# Substitutions in a minibinder against a Paenibacillus YorD domain-containing protein

The target is the bacteriophage SP-beta YorD domain-containing protein from Paenibacillus.

Target sequence: MKFYFQLDGDIIRDAITYPYDGYTEVDLDTTYLPAGINAGYYRLQDGVPVLDLTLKEEVDKASRPADYVELEQRLAAAEAENKKLAEESNANQLALMELHMMLLSVLPDES

Starting binder sequence: SELERKIPALKEKIAMLRALLSKIRRQLSKAQASGKGSDEIIQNFKSLIKTGEDLLRAAQDALAELEAQYAASQ

Modelled complex:
């Protein structure tokens, strides 16, 4: 089937099924195009759309909102506080175990 | 006598246990007020307090028994 790609270098920006000025005709052995063909994830290489995972990562990263950085920082802070609380709980557990063992020397033995 | 040794030792351990429980209760209060402790961590603090309170009760009962034995031996 014939497809028509708008190219930026070899990056596919848009794909349609009819001729249009500035679009490159490509004859493919398929009746549909992969998901994300219009998102800038694919390069046209040797007449074939090829997913470029590095390009996809760059596109996805550039589209992330600034609040992603803030969310990551808030998660790290919450994890650090939770770790501190866990360390305090573990220290308390050890102290309690030590007191329990010391008390066994004066507590009645259970048969 | 053995009772004259054991009673002060047990009183000291009870005092240490009371101090530890007070510390754990303060840590739990701070963790709850902050809202940042996980539910699992909060339950761990509560479980430690429960365990320590049970141990304190057992230690206080043992002290009362030792003091009664000492009084009877006078």
């Amino acid at each position: 089937m014939k497809f028509y790609f708008q190219l930026d270098g070899d990056i596919i920006r848009d794909a349609i099924t009819y001729p249009y000025d500035g679009y490159t005709e490509v004859d493919l052995d398929t009746t549909y195009l992969p998901a994300g063909i219009n998102a800038g994830y694919y390069r046209l290489q040797d007449g074939v759309p090829v997913l470029d995972l590095t390009l996809k990562e760059e596109v996805d990263k550039a589209s992330r909102p600034a609040d992603y950085v803030e969310l990551e920082q808030r998660l790290a802070a919450a994890e650090a506080e939770n770790k501190k609380l866990a360390e305090e709980s573990n220290a308390n557990q050890l102290a309690l175990m030590e007191l329990h063992m010391m008390l066994l020397s004066v507590l009645p033995d259970e048969s | 006598s053995e009772l004259e040794r054991k009673i002060p030792a047990l009183k000291e351990k009870i005092a240490m246990l009371r101090a530890l429980l007070s510390k754990i209760r303060r840590q739990l209060s701070k963790a709850q007020a902050s809202g940042k402790g996980s539910d699992e961590i909060i339950q761990n603090f509560k479980s430690l307090i429960k365990t320590g309170e049970d141990l304190l009760r057992a230690a206080q009962d043992a002290l009362a028994e030792l003091e009664a034995q000492y009084a009877a031996s006078q």

All structures and effects on binding are computed predictions rather than measurements.

## 1. Ala58→Leu

For Ala58→Leu, predicted binding to the target is steady. Ala58, in the binder's second helix, only grazes target Leu107, and the larger leucine finds no consistent partner. The starting design remains the running best.

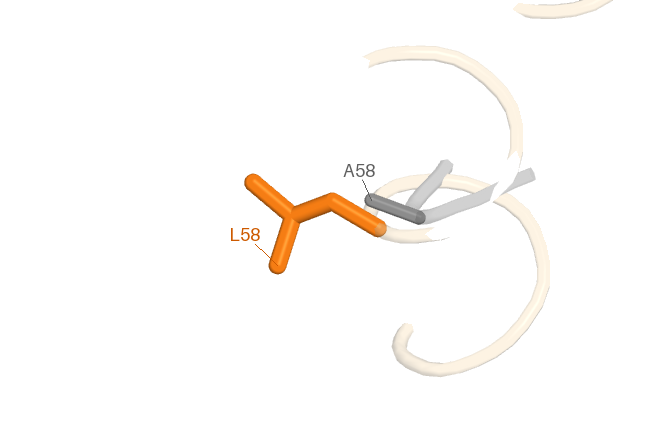
Ala58→Leu, with the old side chain in gray and the new in orange; target residues, blue in other close-ups, are too distant to appear. Dashes in these pictures mark polar contacts in a single prediction; the text goes by what most predictions agree on, which may be fewer bonds.

## 2. Phe45→Gln and Gly52→Glu

Consider Phe45→Gln with Gly52→Glu. The pair is predicted to hurt binding. In helix 2, Phe45 rests against target Leu85 and Ser89, while Gly52 brushes target Leu96. The mutant has no reliable pose, but polar groups may be a poor match for these leucines.

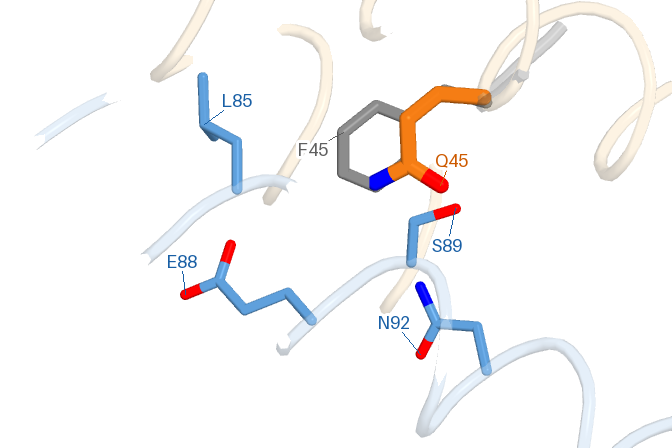
Phe45→Gln beside target Leu85, Glu88, Ser89 and Asn92.

## 3. Ala62→Tyr

The model estimates that Ala62→Tyr leaves binding about the same. Ala62, in helix 2, has marginal contact with target Leu107 and Pro108. The tyrosine cannot be placed with confidence, and the substitution is not kept.

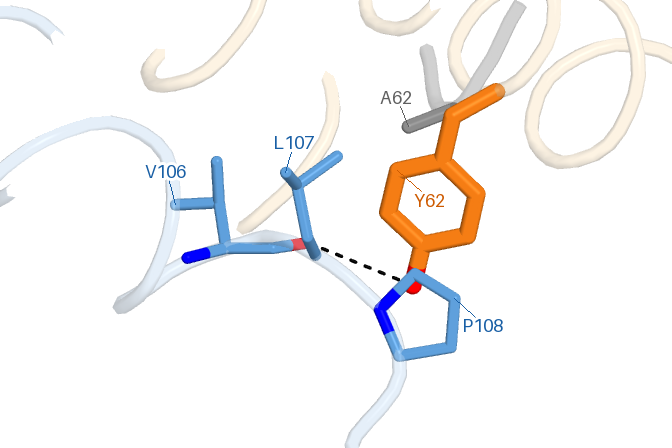
Ala62→Tyr beside target Val106, Leu107 and Pro108.

## 4. Met16→Glu and Phe45→Ile

For Met16→Glu with Phe45→Ile, computed binding holds level. Glu16 in helix 1 lies against target Leu99, as methionine does, whereas Ile45 gives up target Leu85 and only skims Ser89. Binder Gln27 gains a hydrogen bond to the backbone of target Leu85, and binder Leu66 meets target Pro108, which may compensate. The running best is unchanged.

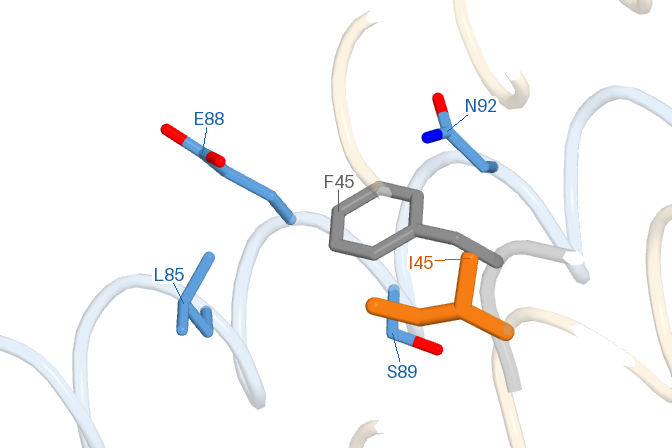
Phe45→Ile beside target Leu85, Glu88, Ser89 and Asn92.

## 5. Phe45→Leu

Next is Phe45→Leu alone, which is expected to hurt binding. The mutant's pose is uncertain, so its contacts are unknown. Because leucine is also nonpolar, the result suggests that the ring's size or flat shape matters against target Leu85 and Ser89.

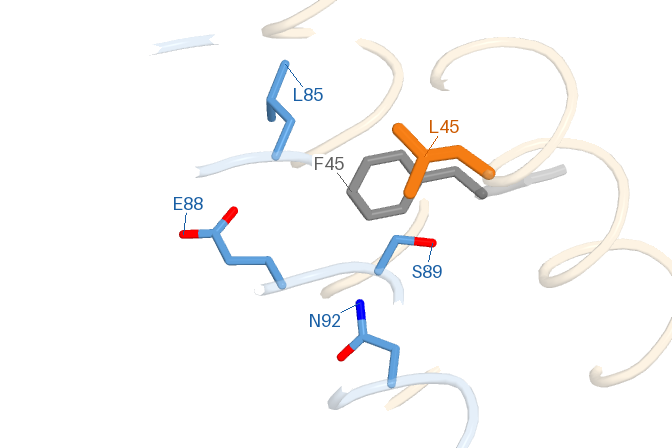
Phe45→Leu beside target Leu85, Glu88, Ser89 and Asn92.

## 6. Leu17→Trp and Phe45→Leu

The model estimates that Leu17→Trp with Phe45→Leu diminishes binding. In the running best, Leu17 of helix 1 contacts target Leu99, but the mutant yields no dependable pose. Since Phe45→Leu is unfavorable alone, the tryptophan's contribution is unclear.

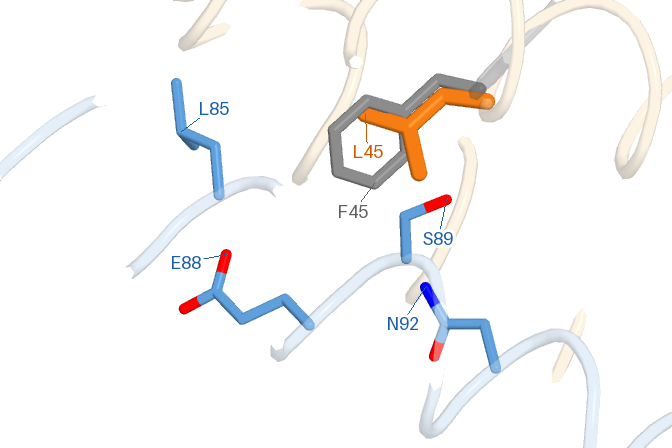
Phe45→Leu, overlaid on the earlier design's pose, with target Leu85, Glu88, Ser89 and Asn92.

## 7. Leu17→Tyr and Gln27→Tyr

For Leu17→Tyr with Gln27→Tyr, predicted binding is lower. Gln27 in helix 1 leans on target Glu88 and hydrogen-bonds to target Asn92. The bulky rings might disrupt that bond or crowd target Leu99, though the mutant's placement is too uncertain to tell.

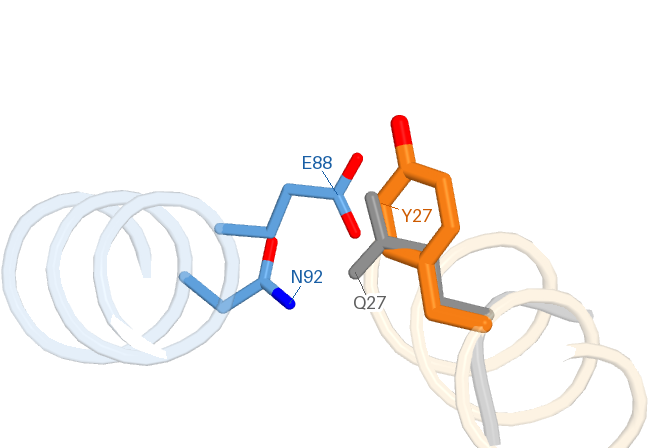
Gln27→Tyr, overlaid on the earlier design's pose, with target Glu88 and Asn92.

## 8. Leu10→Ala and Ile41→Ala

This mutant combines Leu10→Ala and Ile41→Ala. It is predicted to bind less well. Leu10 in helix 1 covers target Val106, and Ile41 in helix 2 meets target Asn82, Leu85 and Ala86. Trimming both may remove too much nonpolar surface, but no reliable pose emerges. The starting design is still the running best.

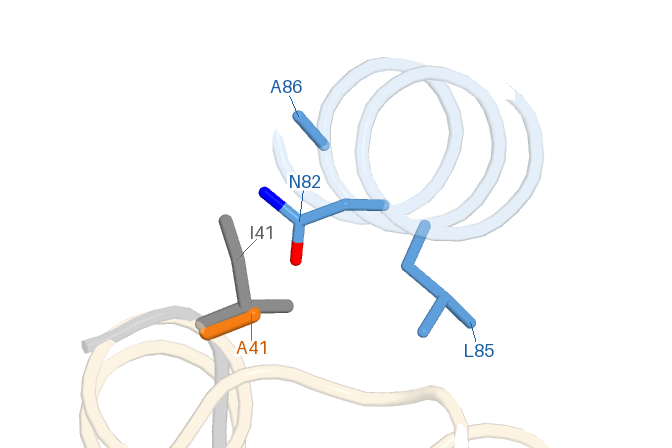
Ile41→Ala, overlaid on the earlier design's pose, with target Asn82, Leu85 and Ala86.

## 9. Leu48→Ser

The model estimates that Leu48→Ser greatly boosts binding. Leu48 in helix 2 presses against the polar target residues Ser89 and Gln93, whereas serine only lightly touches Gln93 and Leu96. Elsewhere, binder Phe45 gains target Glu88, and binder Leu55 loses target Leu103. The benefit plausibly comes from removing a side chain that covers polar groups without offering them hydrogen bonds. This mutant becomes the running best.

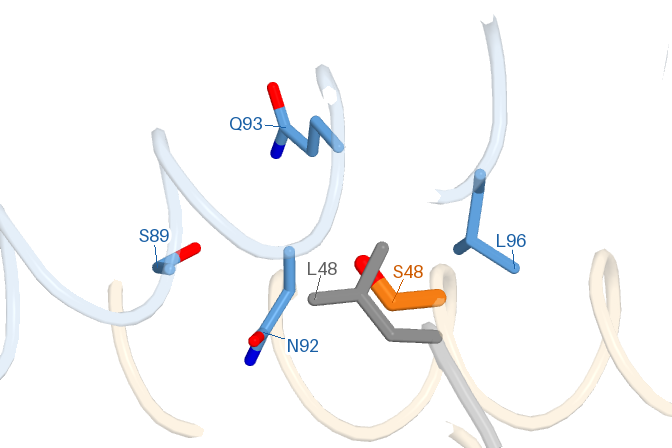
Leu48→Ser beside target Ser89, Asn92, Gln93 and Leu96.

## 10. Lys36→Leu

For Lys36→Leu, predicted binding is higher. Lys36, in the loop between the binder's helices, lies against target Glu81. Leucine retains that contact, reaches target Ala78 and forms a hydrogen bond from its backbone to target Asn82. A nonpolar side chain may seat the loop more closely on the target helix. Leu36 is carried forward.

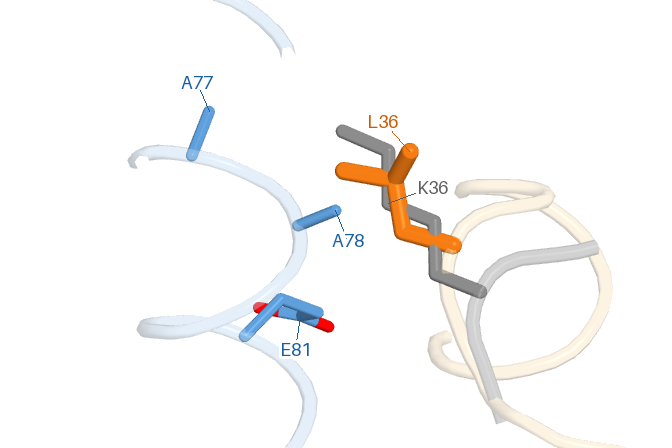
Lys36→Leu beside target Ala77, Ala78 and Glu81.

## 11. Lys6→Met and Ser48→Lys

Consider Lys6→Met with Ser48→Lys. Together they hurt modelled binding. Position 6 in helix 1 trades glancing contact with target Val106 and Leu107 for packing against Pro108. Lys48 settles on target Gln93 and Leu96, and binder Leu10 gains target Leu107. These added contacts do not explain the decline, and neither substitution is kept.

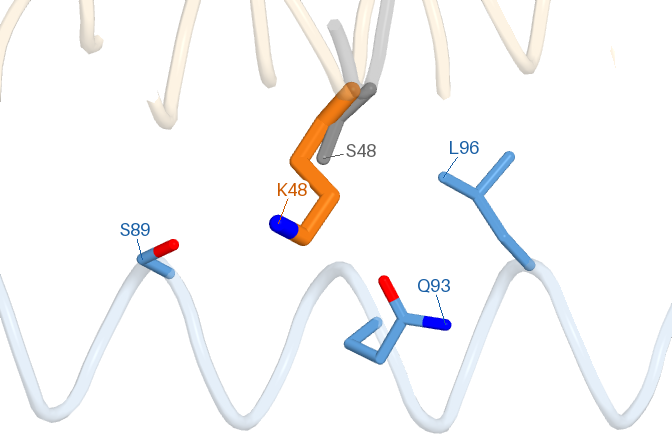
Ser48→Lys beside target Ser89, Gln93 and Leu96.

## 12. Ala31→Leu

By the model's estimate, Ala31→Leu diminishes binding. Either side chain at this helix 1 position contacts target Leu85, but in the mutant, binder Leu36 loses target Ala78 and Glu81 and its hydrogen bond to Asn82. The extra bulk may prevent a close fit, and Ala31 is retained.

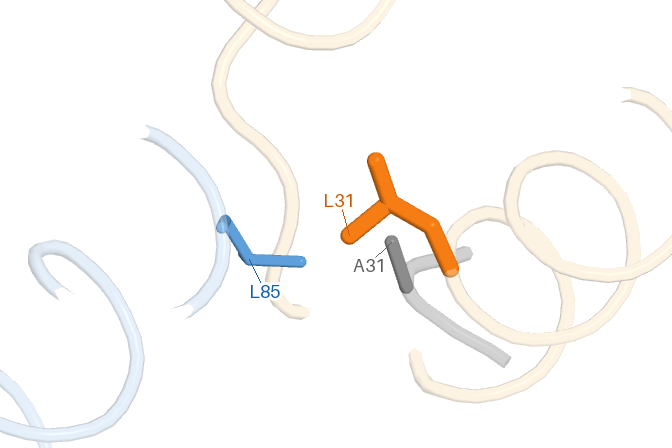
Ala31→Leu beside target Leu85.

## 13. Leu10→Val and Ser48→Asp

For Leu10→Val with Ser48→Asp, expected binding is steady. Valine preserves the contact with target Val106, while aspartate hydrogen-bonds to target Gln93 and rests on Leu96. The substitutions could each be neutral or could offset one another. The running best stands.

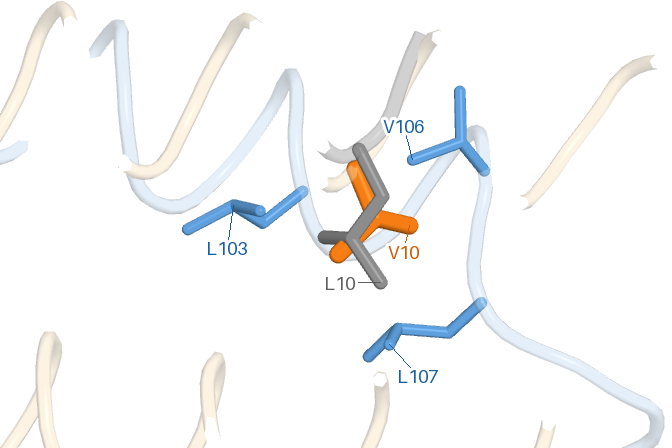
Leu10→Val beside target Leu103, Val106 and Leu107.

## 14. Phe45→Ile

Here Phe45→Ile is taken alone. It is predicted to hurt binding and is not kept. The ring spans target Leu85, Glu88 and Ser89, whereas isoleucine merely grazes Ser89. Binder Ile24 gains target Leu96, and binder Gln27 exchanges its contact with target Glu88 for a hydrogen bond to the Leu85 backbone. In this background, those adjustments apparently fail to replace the ring.

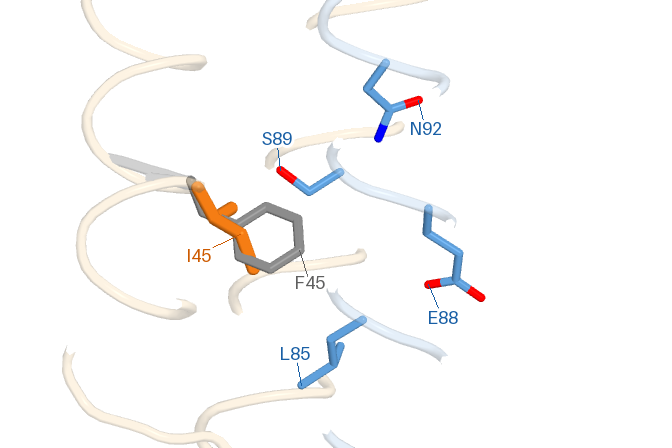
Phe45→Ile beside target Leu85, Glu88, Ser89 and Asn92.

## 15. Gly37→Ala and Ser48→Glu

The model estimates that Gly37→Ala with Ser48→Glu boosts binding. Loop position 37 remains in faint contact with target Asn82 and Leu85. Unlike serine, Glu48 hydrogen-bonds to target Ser89, Asn92 and Gln93 and fits against Ser89, Gln93 and Leu96, although binder Phe45 loses target Glu88. Glutamate's reach and hydrogen-bond acceptors seem suited to this polar patch, but alanine may also steady the loop, and their effects are not separated. Both enter the running best.

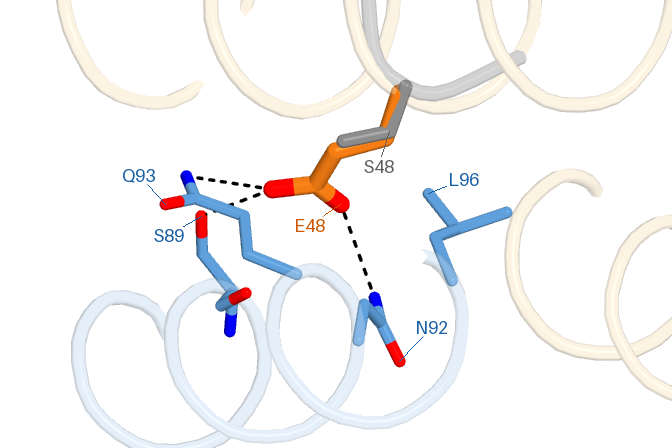
Ser48→Glu beside target Ser89, Asn92, Gln93 and Leu96.

## 16. Ala31→Phe

For Ala31→Phe, predicted binding is much lower. Phenylalanine contacts target Leu85 just as alanine does, so the contacts alone do not account for the drop. Together with Ala31→Leu, the result suggests a tight space where the penalty grows with size. Ala31 stays.

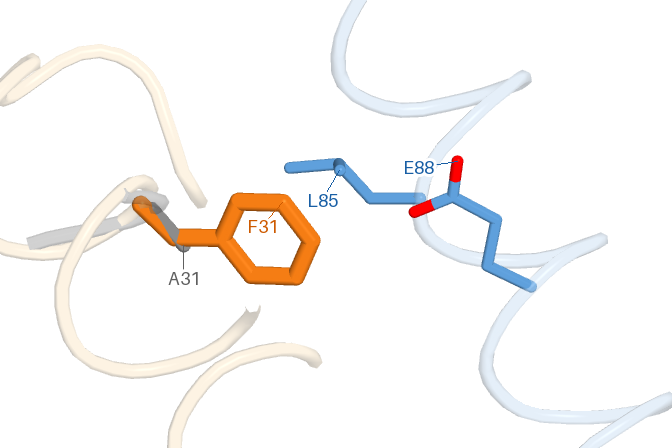
Ala31→Phe, with the old binder overlaid on the new pose, beside target Leu85 and Glu88.

## 17. Lys13→Val and Ile41→Ala

Consider Lys13→Val with Ile41→Ala. The pair is predicted to help binding and is carried forward. Val13 in helix 1 keeps lysine's contacts with target Met102 and Leu103, while Ala41 holds target Leu85 but loses Ala86. Binder Met16, Leu36 and Phe45 gain target Met102, Ala77 and Glu88, respectively. Valine may suit its nonpolar neighbors better than a charged residue does, and alanine may allow a closer approach. Neither is tested alone, however, and Ile41→Ala also occurs in the unfavorable pairing with Leu10→Ala.

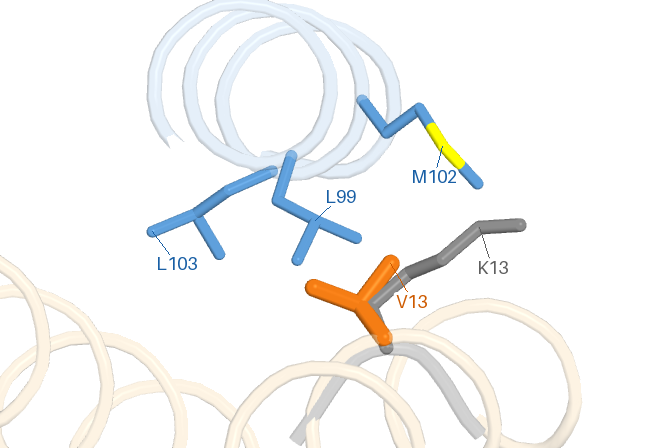
Lys13→Val beside target Leu99, Met102 and Leu103.

## The resulting design and the target's preferences

The overall best is mutant 17, which is predicted to bind far better than the starting design and has a confidently modelled interface. It carries Lys13→Val, Lys36→Leu, Gly37→Ala, Ile41→Ala and Leu48→Glu.

Final binder sequence: SELERKIPALKEVIAMLRALLSKIRRQLSKAQASGLASDEAIQNFKSEIKTGEDLLRAAQDALAELEAQYAASQ

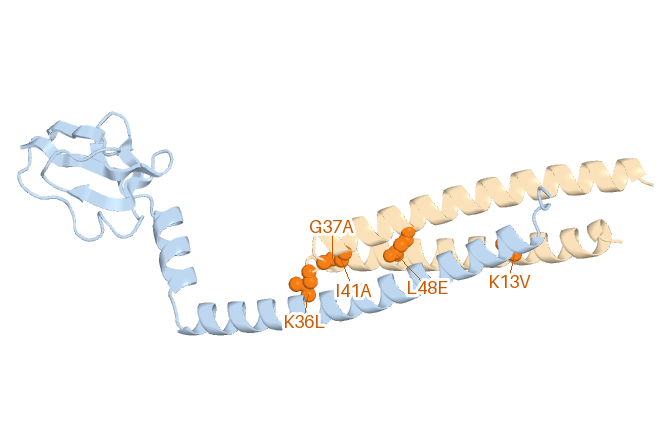
The whole final complex, with the target in pale blue, the binder in pale orange and side chains that differ from the start as orange spheres.

The predictions favor a binder that follows the changing chemistry of the target helix. Along the largely nonpolar stretch from target Ala95 to Val106, binder Leu10, Val13, Met16, Leu17 and Leu20 supply a hydrophobic face, supported by Thr51, Leu55 and Ala59. At target Ser89, Asn92 and Gln93, they favor polar partners: binder Gln27 hydrogen-bonds to Asn92, and position 48 does well with serine or, alongside Ala37, glutamate.

Around target Leu85, the preferred arrangement is a phenylalanine ring at binder position 45 and a small residue at 31, with alanine accommodated at 41 when paired with Val13. In the loop, leucine at 36 covers target Ala77, Ala78 and Glu81, while its backbone and binder Ser38 hydrogen-bond to target Asn82.

The predictions argue against leucine at binder position 48, bulk at 31, aliphatic replacements for Phe45, and shortening both 10 and 41 to alanine. Aromatic residues at 17 or 27, lysine at 48 and glutamate at 52 also warrant caution, although each appears only in combination with another substitution.